Minibinder designs against a Tepidicaulis cyclic nucleotide-binding protein

The target was a cyclic nucleotide-binding protein from Tepidicaulis.

Target sequence: MTVERDIEVLRRTALFARVDPVRLEVLAFTAAHRRFETGALVIERGQLLEGAFVVLEGSAVMLGEDGEGRPMASRLDRGDIIGETALLKPVPAKANVRAGEALELMEISRALFARLAEEFPELALGVAAAAADRLEGLSGALRGLLKENKEKEQGRV

Starting binder sequence: MRKKKKESAFEIFREILKPPFKEFRKDMKEYKKDNRKKKGKNFPSTEVRELADFYEDAMELFE

In silico complex, binder last:
């Protein structure tokens, strides 16, 4: 359970993938840790989130709904992040999150993130660049779905 | 002149995210339009919708 493990997990977290490891070290050193037993309620739907959580060890299950209101479960593993919007402003949780296994989370509060981004502007730059990459990937996925839909309409195999 | 703000970090986010977010909204509108013609209710996965909501919330903060 070292800062080196936490840095490695952050490097695997999409939002932090473009941040210099030296700055990830500062983040890992200053962020709080939370531990939960298997099955524990980690986040309650509607709970106001004032920070993000990165899975360091174990797993979590997010119990949400699809676009039609049907139950949908999502597994969160080492390097996944919960509540990344909450780094910018407090937001209500959209789903219950329970520990699937004994769970360790890194809590990155909005206040901590804001302080580090002000002190180290390259941290903010790296996070923004990673977020932009993710958004561009979503656009590409949507365009791919549009292409597939057009090909199906033309009866192609 | 002791009024300090956090606008430098938010300005970095706004400058970097605004162009790709604009493209994303364009692609999302086109996708919704195409899906409506097919009367499909299950278009973007929940993951895509959650990320879209995330970026819409983030862009709202920058206004």
């Amino acid at each position: 359970m070292t800062v080196e493990r936490d840095i490695e997990v952050l490097r695997r977290t999409a939002l932090f993938a473009r941040v210099d490891p030296v700055r990830l070290e500062v983040l890992a050193f200053t962020a709080a840790h939370r531990r939960f037993e298997t099955g524990a309620l980690v986040i309650e739907r509607g709970q106001l989130l004032e920070g993000a959580f990165v899975v360091l060890e174990g797993s979590a299950v997010m119990l949400g709904e699809d676009g039609e209101g049907r139950p949908m479960a999502s597994r969160l593993d080492r390097g996944d992040i919960i509540g990344e919007t909450a780094l910018l402003k407090p937001v209500p949780a959209k789903a219950n999150v329970r520990a699937g296994e004994a769970l360790e989370l890194m809590e990155i509060s909005r206040a901590l993130f804001a302080r580090l981004a002000e002190e180290f502007p390259e941290l903010a730059l790296g996070v923004a660049a990673a977020a932009a990459d993710r958004l561009e990937g979503l656009s590409g996925a949507l365009r791919g779905l549009l292409k597939e839909n057009k090909e199906k309409e033309q009866g192609r195999v | 002149m002791r009024k300090k703000k956090k606008e430098s970090a938010f300005e970095i986010f706004r400058e970097i995210l605004k162009p790709p977010f604009k493209e994303f909204r364009k692609d999302m509108k086109e996708y919704k339009k195409d899906n409506r013609k097919k009367k499909g209710k299950n278009f973007p996965s929940t993951e895509v919708r959650e990320l879209a909501d995330f970026y819409e919330d983030a862009m709202e903060l920058f206004e």

All structures and outcomes reported here are computed predictions, and none was measured experimentally.

Design 1. D27S/L51V was applied to the starting binder, the initial baseline. D27, in the first helix, lay against target L142 and formed a salt bridge with target R143; L51, in the second helix, touched target L138. Carrying both edits, the modelled complex appeared about as stable as the baseline. S27 kept only L142, while V51 touched both R134 and L138 of the target. The salt bridge may have been dispensable, or its loss offset. Neither edit was kept.

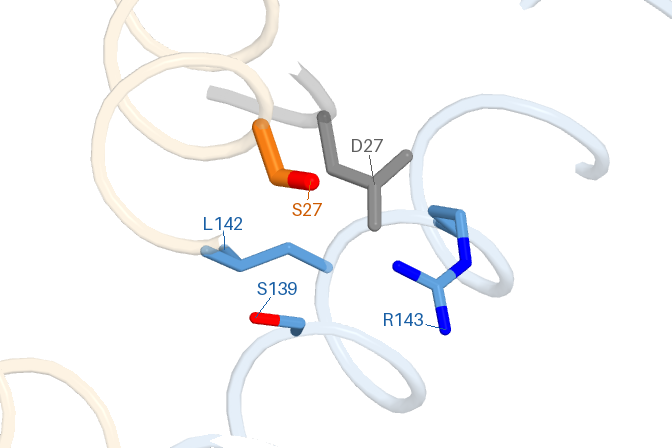
D27S beside target S139, L142 and R143, with the old side chain in gray, the new one in orange and target residues in blue. In every panel, a dashed line is a polar contact in that particular model; some don't hold up in repeat predictions, and the text doesn't count them.

Design 2. P20Y/E47R altered both helices. P20 contacted target A132, L135 and E136, whereas E47 had no consistent partner. For this pair, predicted binding was higher. Y20 lay on target A132 and L135, R47 formed a salt bridge with target D80, and binder Y55 gained a hydrogen bond to target E84. Placing a positive charge near D80 and removing a helix-disrupting proline could each have helped, but their effects were not separated. This became the baseline.

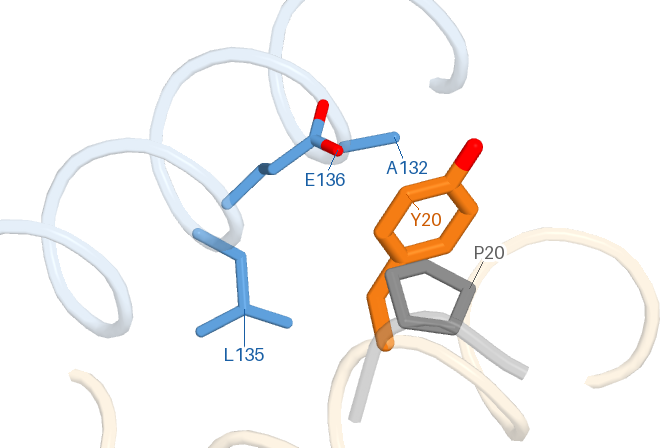
P20Y beside target A132, L135 and E136.

Design 3. F10Y/Y20I changed two first-helix aromatics: F10 rested on target L88, and Y20 on target A132 and L135. With these edits applied, the interaction was expected to weaken. Y10 only grazed L88, and the hydrogen bond from binder Y55 to target E84 disappeared, although I20 kept the tyrosine's partners and added target E136. A hydroxyl near the leucine or the missing ring at position 20 could have been responsible. The pair was discarded.

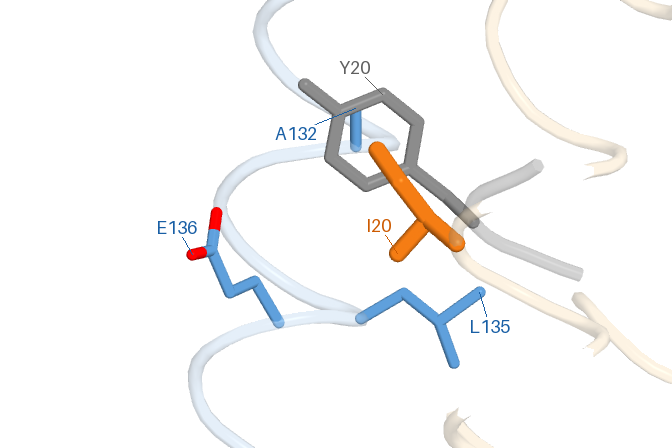
Y20I beside target A132, L135 and E136.

Design 4. F62Y added a hydroxyl to a ring near the end of the second helix that touched target L88. Its predicted effect was to reduce target engagement. Y62 made no stable contact, and the backbone hydrogen bond from binder A9 to target E118 was lost. The more polar ring probably suited the hydrophobic surroundings of L88 less well, and F62 was retained.

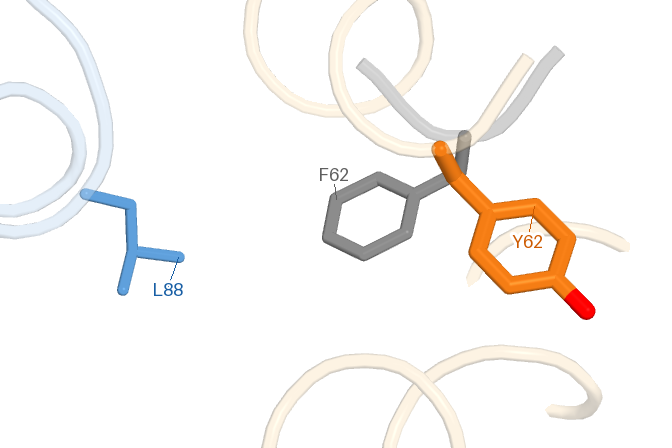
F62Y beside target L88.

Design 5. V48Q replaced a second-helix valine that only brushed target L138 and A141. As a result, predicted affinity increased. Q48 was similarly peripheral, so its own contacts did not explain the gain. Elsewhere, binder A52 met target L138 and binder F54 met target L49, while binder K38 lost its salt bridge to target E153. Glutamine favors helices more than valine does and may have helped this helix settle into place. V48Q joined the baseline.

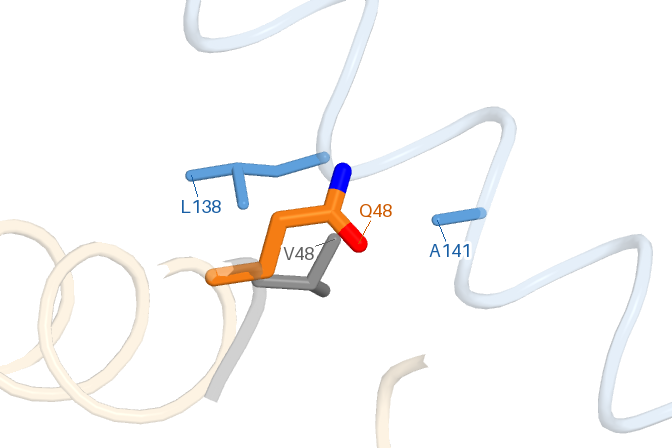
V48Q beside target L138 and A141.

Design 6. F24L changed a first-helix residue that spanned L135, L138 and L142 along one face of a target helix. Bearing this edit, the binder was predicted to bind less strongly. L24 reached only L138. Leucine preserved the hydrophobic character but apparently lacked the size and shape to cover the whole row, and the edit was dropped.

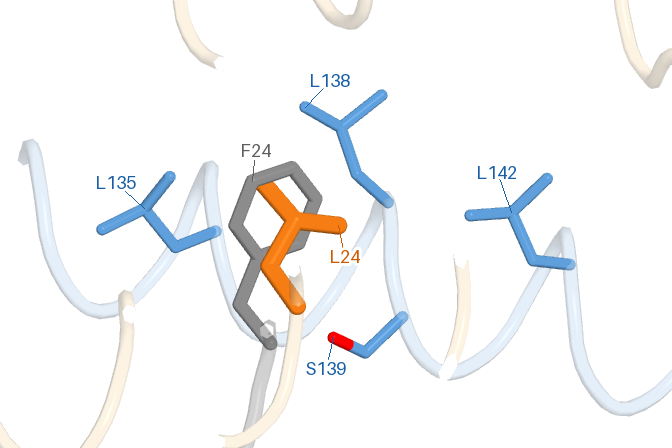
F24L beside target L135, L138, S139 and L142.

Design 7. L17M/R49M introduced a methionine into each helix. L17 sat against target A131 and A132, and R49 against target D66. Carrying these edits, the modelled complex appeared far less stable than the baseline. M17 additionally reached target L135, and M49 touched target G67 in place of D66. Nearby, binder F13 lost target F113 and A124. The longer residue at 17 may have disturbed this packing, or removing a positive charge near D66 may have been costly. The two could not be distinguished, and neither was kept.

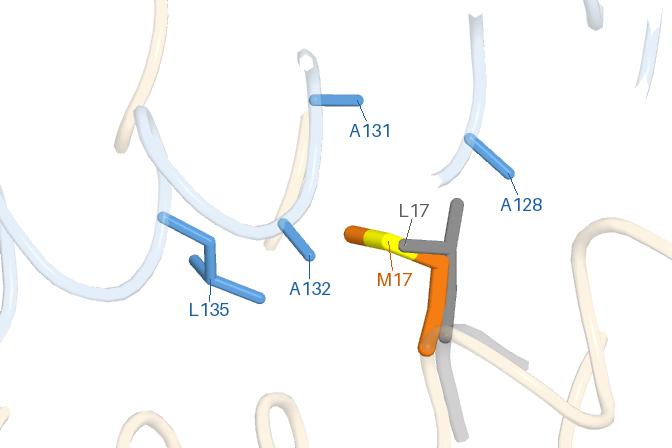
L17M beside target A128, A131, A132 and L135.

Design 8. D53E lengthened an acidic second-helix residue that made marginal contact with target K94. For this edit, predicted binding was essentially steady. E53 had no persistent partner, suggesting that the position contributed little to this baseline's interface with either acid. D53 was retained.

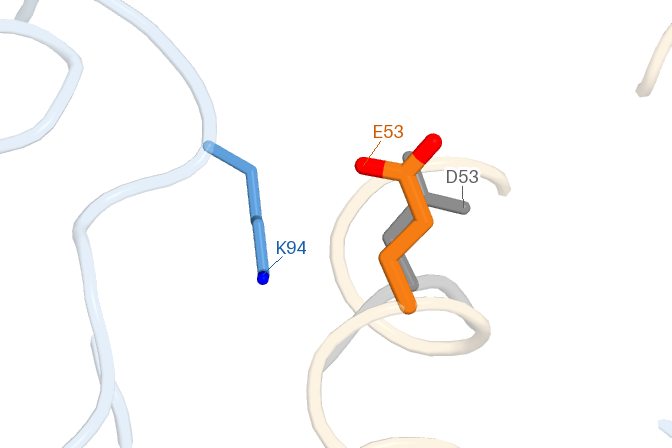
D53E beside target K94.

Design 9. N42Q/L61I combined two conservative edits. N42, in the loop between the binder's helices, skimmed target L145, and L61, late in the second helix, lay against target K89. With both applied, the interaction was expected to weaken. Q42 lightly touched target R70 and L145, I61 kept K89, and the hydrogen bond from binder A9 to target E118 was lost. These small differences offered no clear explanation, although the β-branched isoleucine may have suited the helix less well. The baseline was unchanged.

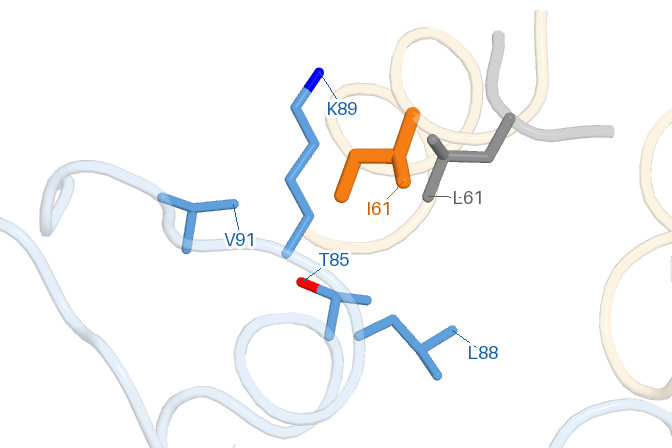
L61I beside target T85, L88, K89 and V91.

Design 10. F21T put a small polar residue in place of a first-helix ring resting on target L135. The predicted effect was a large reduction in target engagement. T21 scarcely reached L135, and in the other helix binder A52 and F54 lost target L138 and L49, respectively. The ring probably both covered L135 and supported the packing of the binder's helices, which would explain the distant losses. F21 was retained.

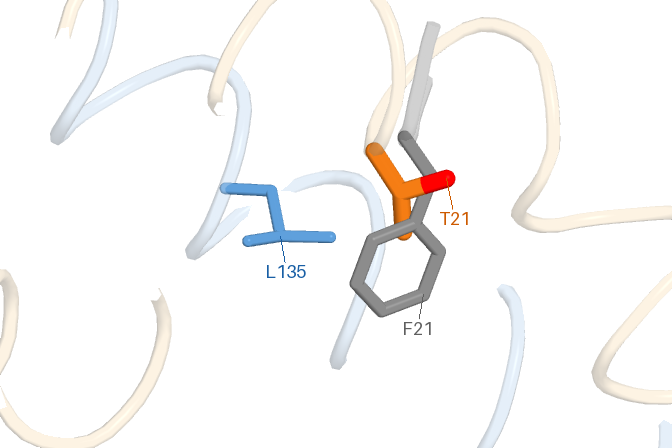
F21T beside target L135.

Design 11. I16V removed a methylene group from a first-helix residue touching target L125 and A128. As a result, predicted affinity decreased. V16 kept A128 but no longer reached L125. Polar contacts gained elsewhere, including the salt bridge from binder K38 to target E153, did not compensate. This hydrophobic patch seemed to need the longer side chain, and the edit was dropped.

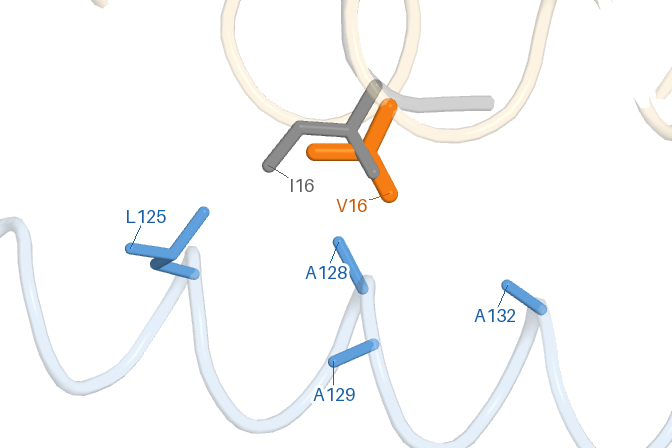
I16V beside target L125, A128, A129 and A132.

Design 12. N35S shortened a residue late in the first helix that was in slight contact with target N149. Bearing this edit, the binder was predicted to bind with about the same strength. S35 made no lasting contact, and the remaining interface was unaltered. The original contact was probably too marginal to matter, and the baseline kept N35.

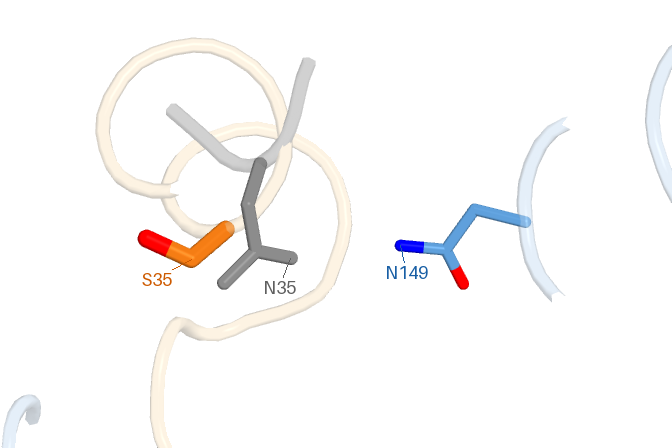
N35S beside target N149.

Design 13. F24W enlarged the ring that lay across target L135, L138 and L142. Carrying this edit, the modelled complex appeared far less stable than the baseline. W24 kept those leucines and added target S139, but binder D34 lost target L146 and binder A52 lost target L138. The bulkier indole may have pushed neighboring parts of the binder away. Together with F24L, this suggested a site closely fitted to phenylalanine, which was retained.

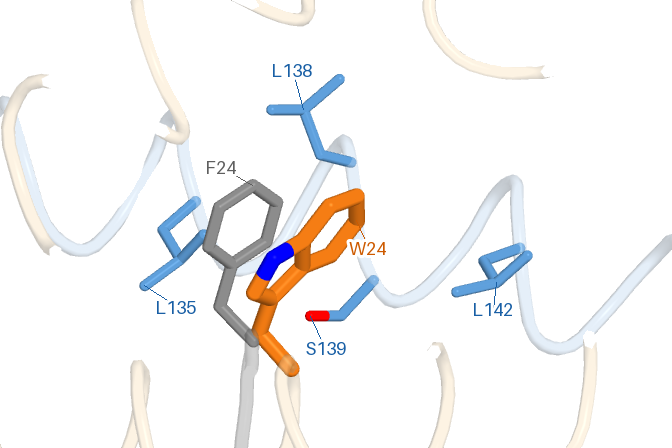
F24W beside target L135, L138, S139 and L142.

Design 14. E50W exchanged a second-helix glutamate, which touched M62 in a target strand, for a large aromatic residue. For this edit, predicted binding was higher. W50 spread over target M62, L63, G64 and M72 in the strands and K94 and A95 in a loop. Binder R47 also gained a hydrogen bond to the backbone of target R75, and the backbone of binder F54 gained one to target T85. The indole probably buried a largely nonpolar surface that glutamate had covered poorly. This became the baseline.

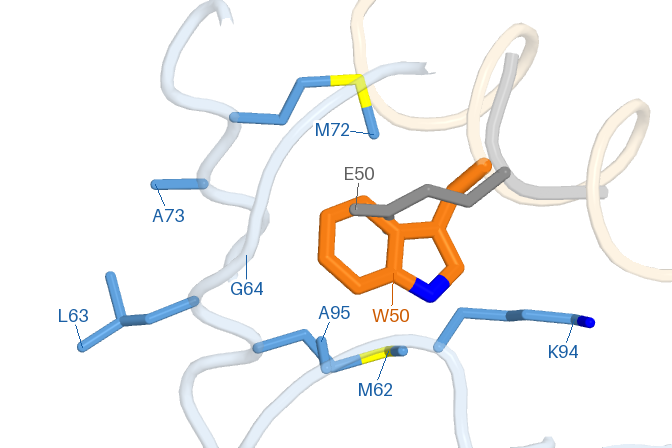
E50W beside target M62, L63, G64, M72, A73, K94 and A95.

Design 15. A9P altered a residue early in the first helix that touched target A117 and formed a backbone hydrogen bond to target E118. With this edit applied, the interaction was expected to persist at similar strength. P9, lacking an amide hydrogen, lost the bond but lay against both residues. Proline is often tolerated near the start of a helix, and the bond appeared nonessential, so its loss probably did not by itself explain the earlier declines. A9 was retained.

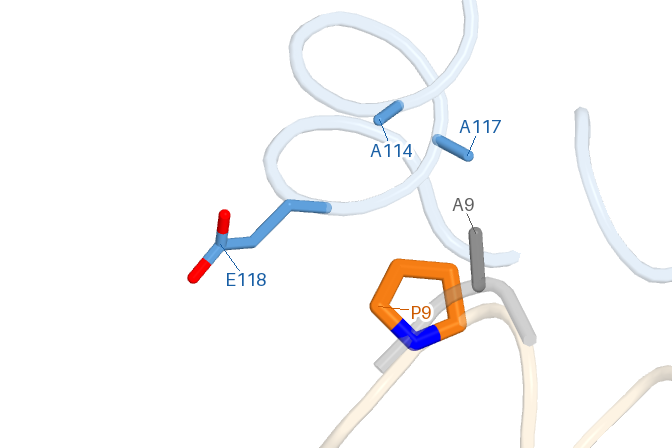
A9P beside target A114, A117 and E118.

Design 16. F13I replaced a first-helix ring nestled among target L88, F113, A124, V127 and A128. Predicted target engagement was comparable to the baseline. I13 kept all of these except V127, and binder L17 gained target A128. The pocket seemed to require hydrophobic bulk more than aromaticity. The edit was not carried forward.

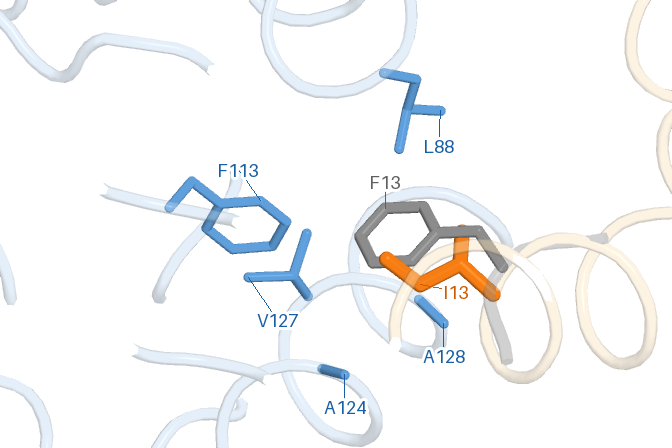
F13I beside target L88, F113, A124, V127 and A128.

Design 17. A9P/F62Y combined edits near opposite ends of the binder, where A9 engaged target A117 and E118 and F62 touched target L88. As a result of the pair, predicted affinity decreased. P9 touched only A117. Y62 remained on L88 this time, but binder F54 lost target L49 and G83 and its hydrogen bond to target T85. Because A9P alone had been neutral and F62Y alone unfavorable, the tyrosine was the likelier cause, perhaps because its hydroxyl was hard to accommodate even when the ring stayed in contact. Neither edit was kept.

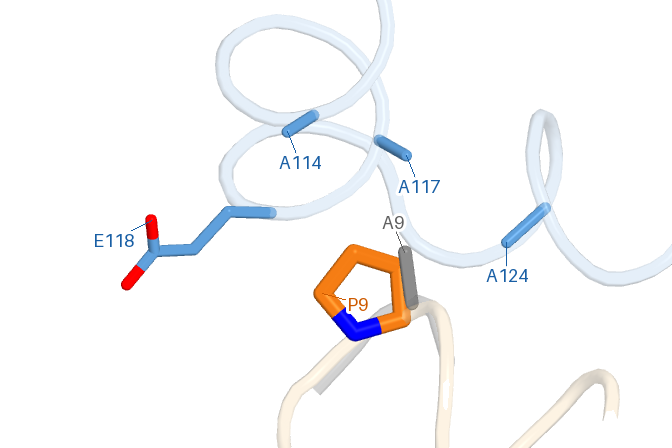
A9P beside target A114, A117, E118 and A124.

The best binder overall was design 14, carrying P20Y/E47R/V48Q/E50W. It was predicted to bind far better than the starting binder, and its interface was modelled with confidence.

Final binder sequence: MRKKKKESAFEIFREILKPYFKEFRKDMKEYKKDNRKKKGKNFPSTRQRWLADFYEDAMELFE

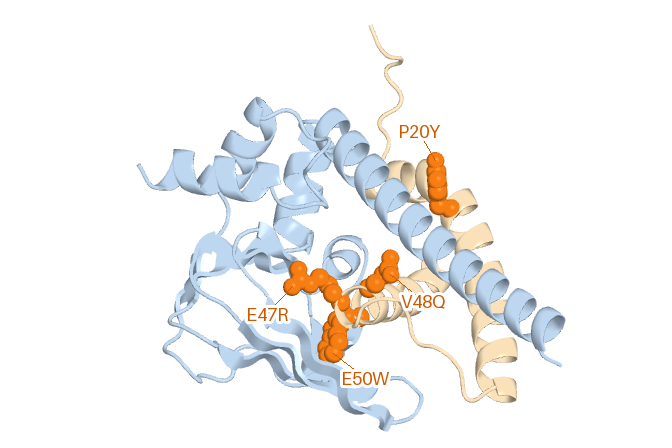
The whole final complex, with the target in pale blue, the binder in pale orange and side chains that differ from the start as orange spheres.

The predictions favored a binder whose first helix laid closely fitted hydrophobic side chains along the target's helical surface from A124 to L146. Binder position 16 preferred isoleucine to valine for reaching target L125, position 21 preferred phenylalanine to threonine over target L135, and position 24 preferred phenylalanine to both a smaller and a larger residue. Position 13 accepted either phenylalanine or isoleucine. On the second helix, the predictions favored tryptophan at 50 over the target's strands, glutamine over valine at 48, and phenylalanine at 62 beside target L88. Binder Y20 and R47, the latter paired with target D80, were favorable as a pair. Binder F54 and Y55 also made broad contact around target E84 and T85 but were never varied.

Binder positions 9, 35 and 53 tolerated the edits tried alone, as did 27 and 51 together. The predictions argued against shrinking the side chains at 16, 21 or 24, enlarging the ring at 24, or adding a hydroxyl at 62. They also disfavored F10Y/Y20I, N42Q/L61I and especially L17M/R49M, without showing which edit in each pair was responsible.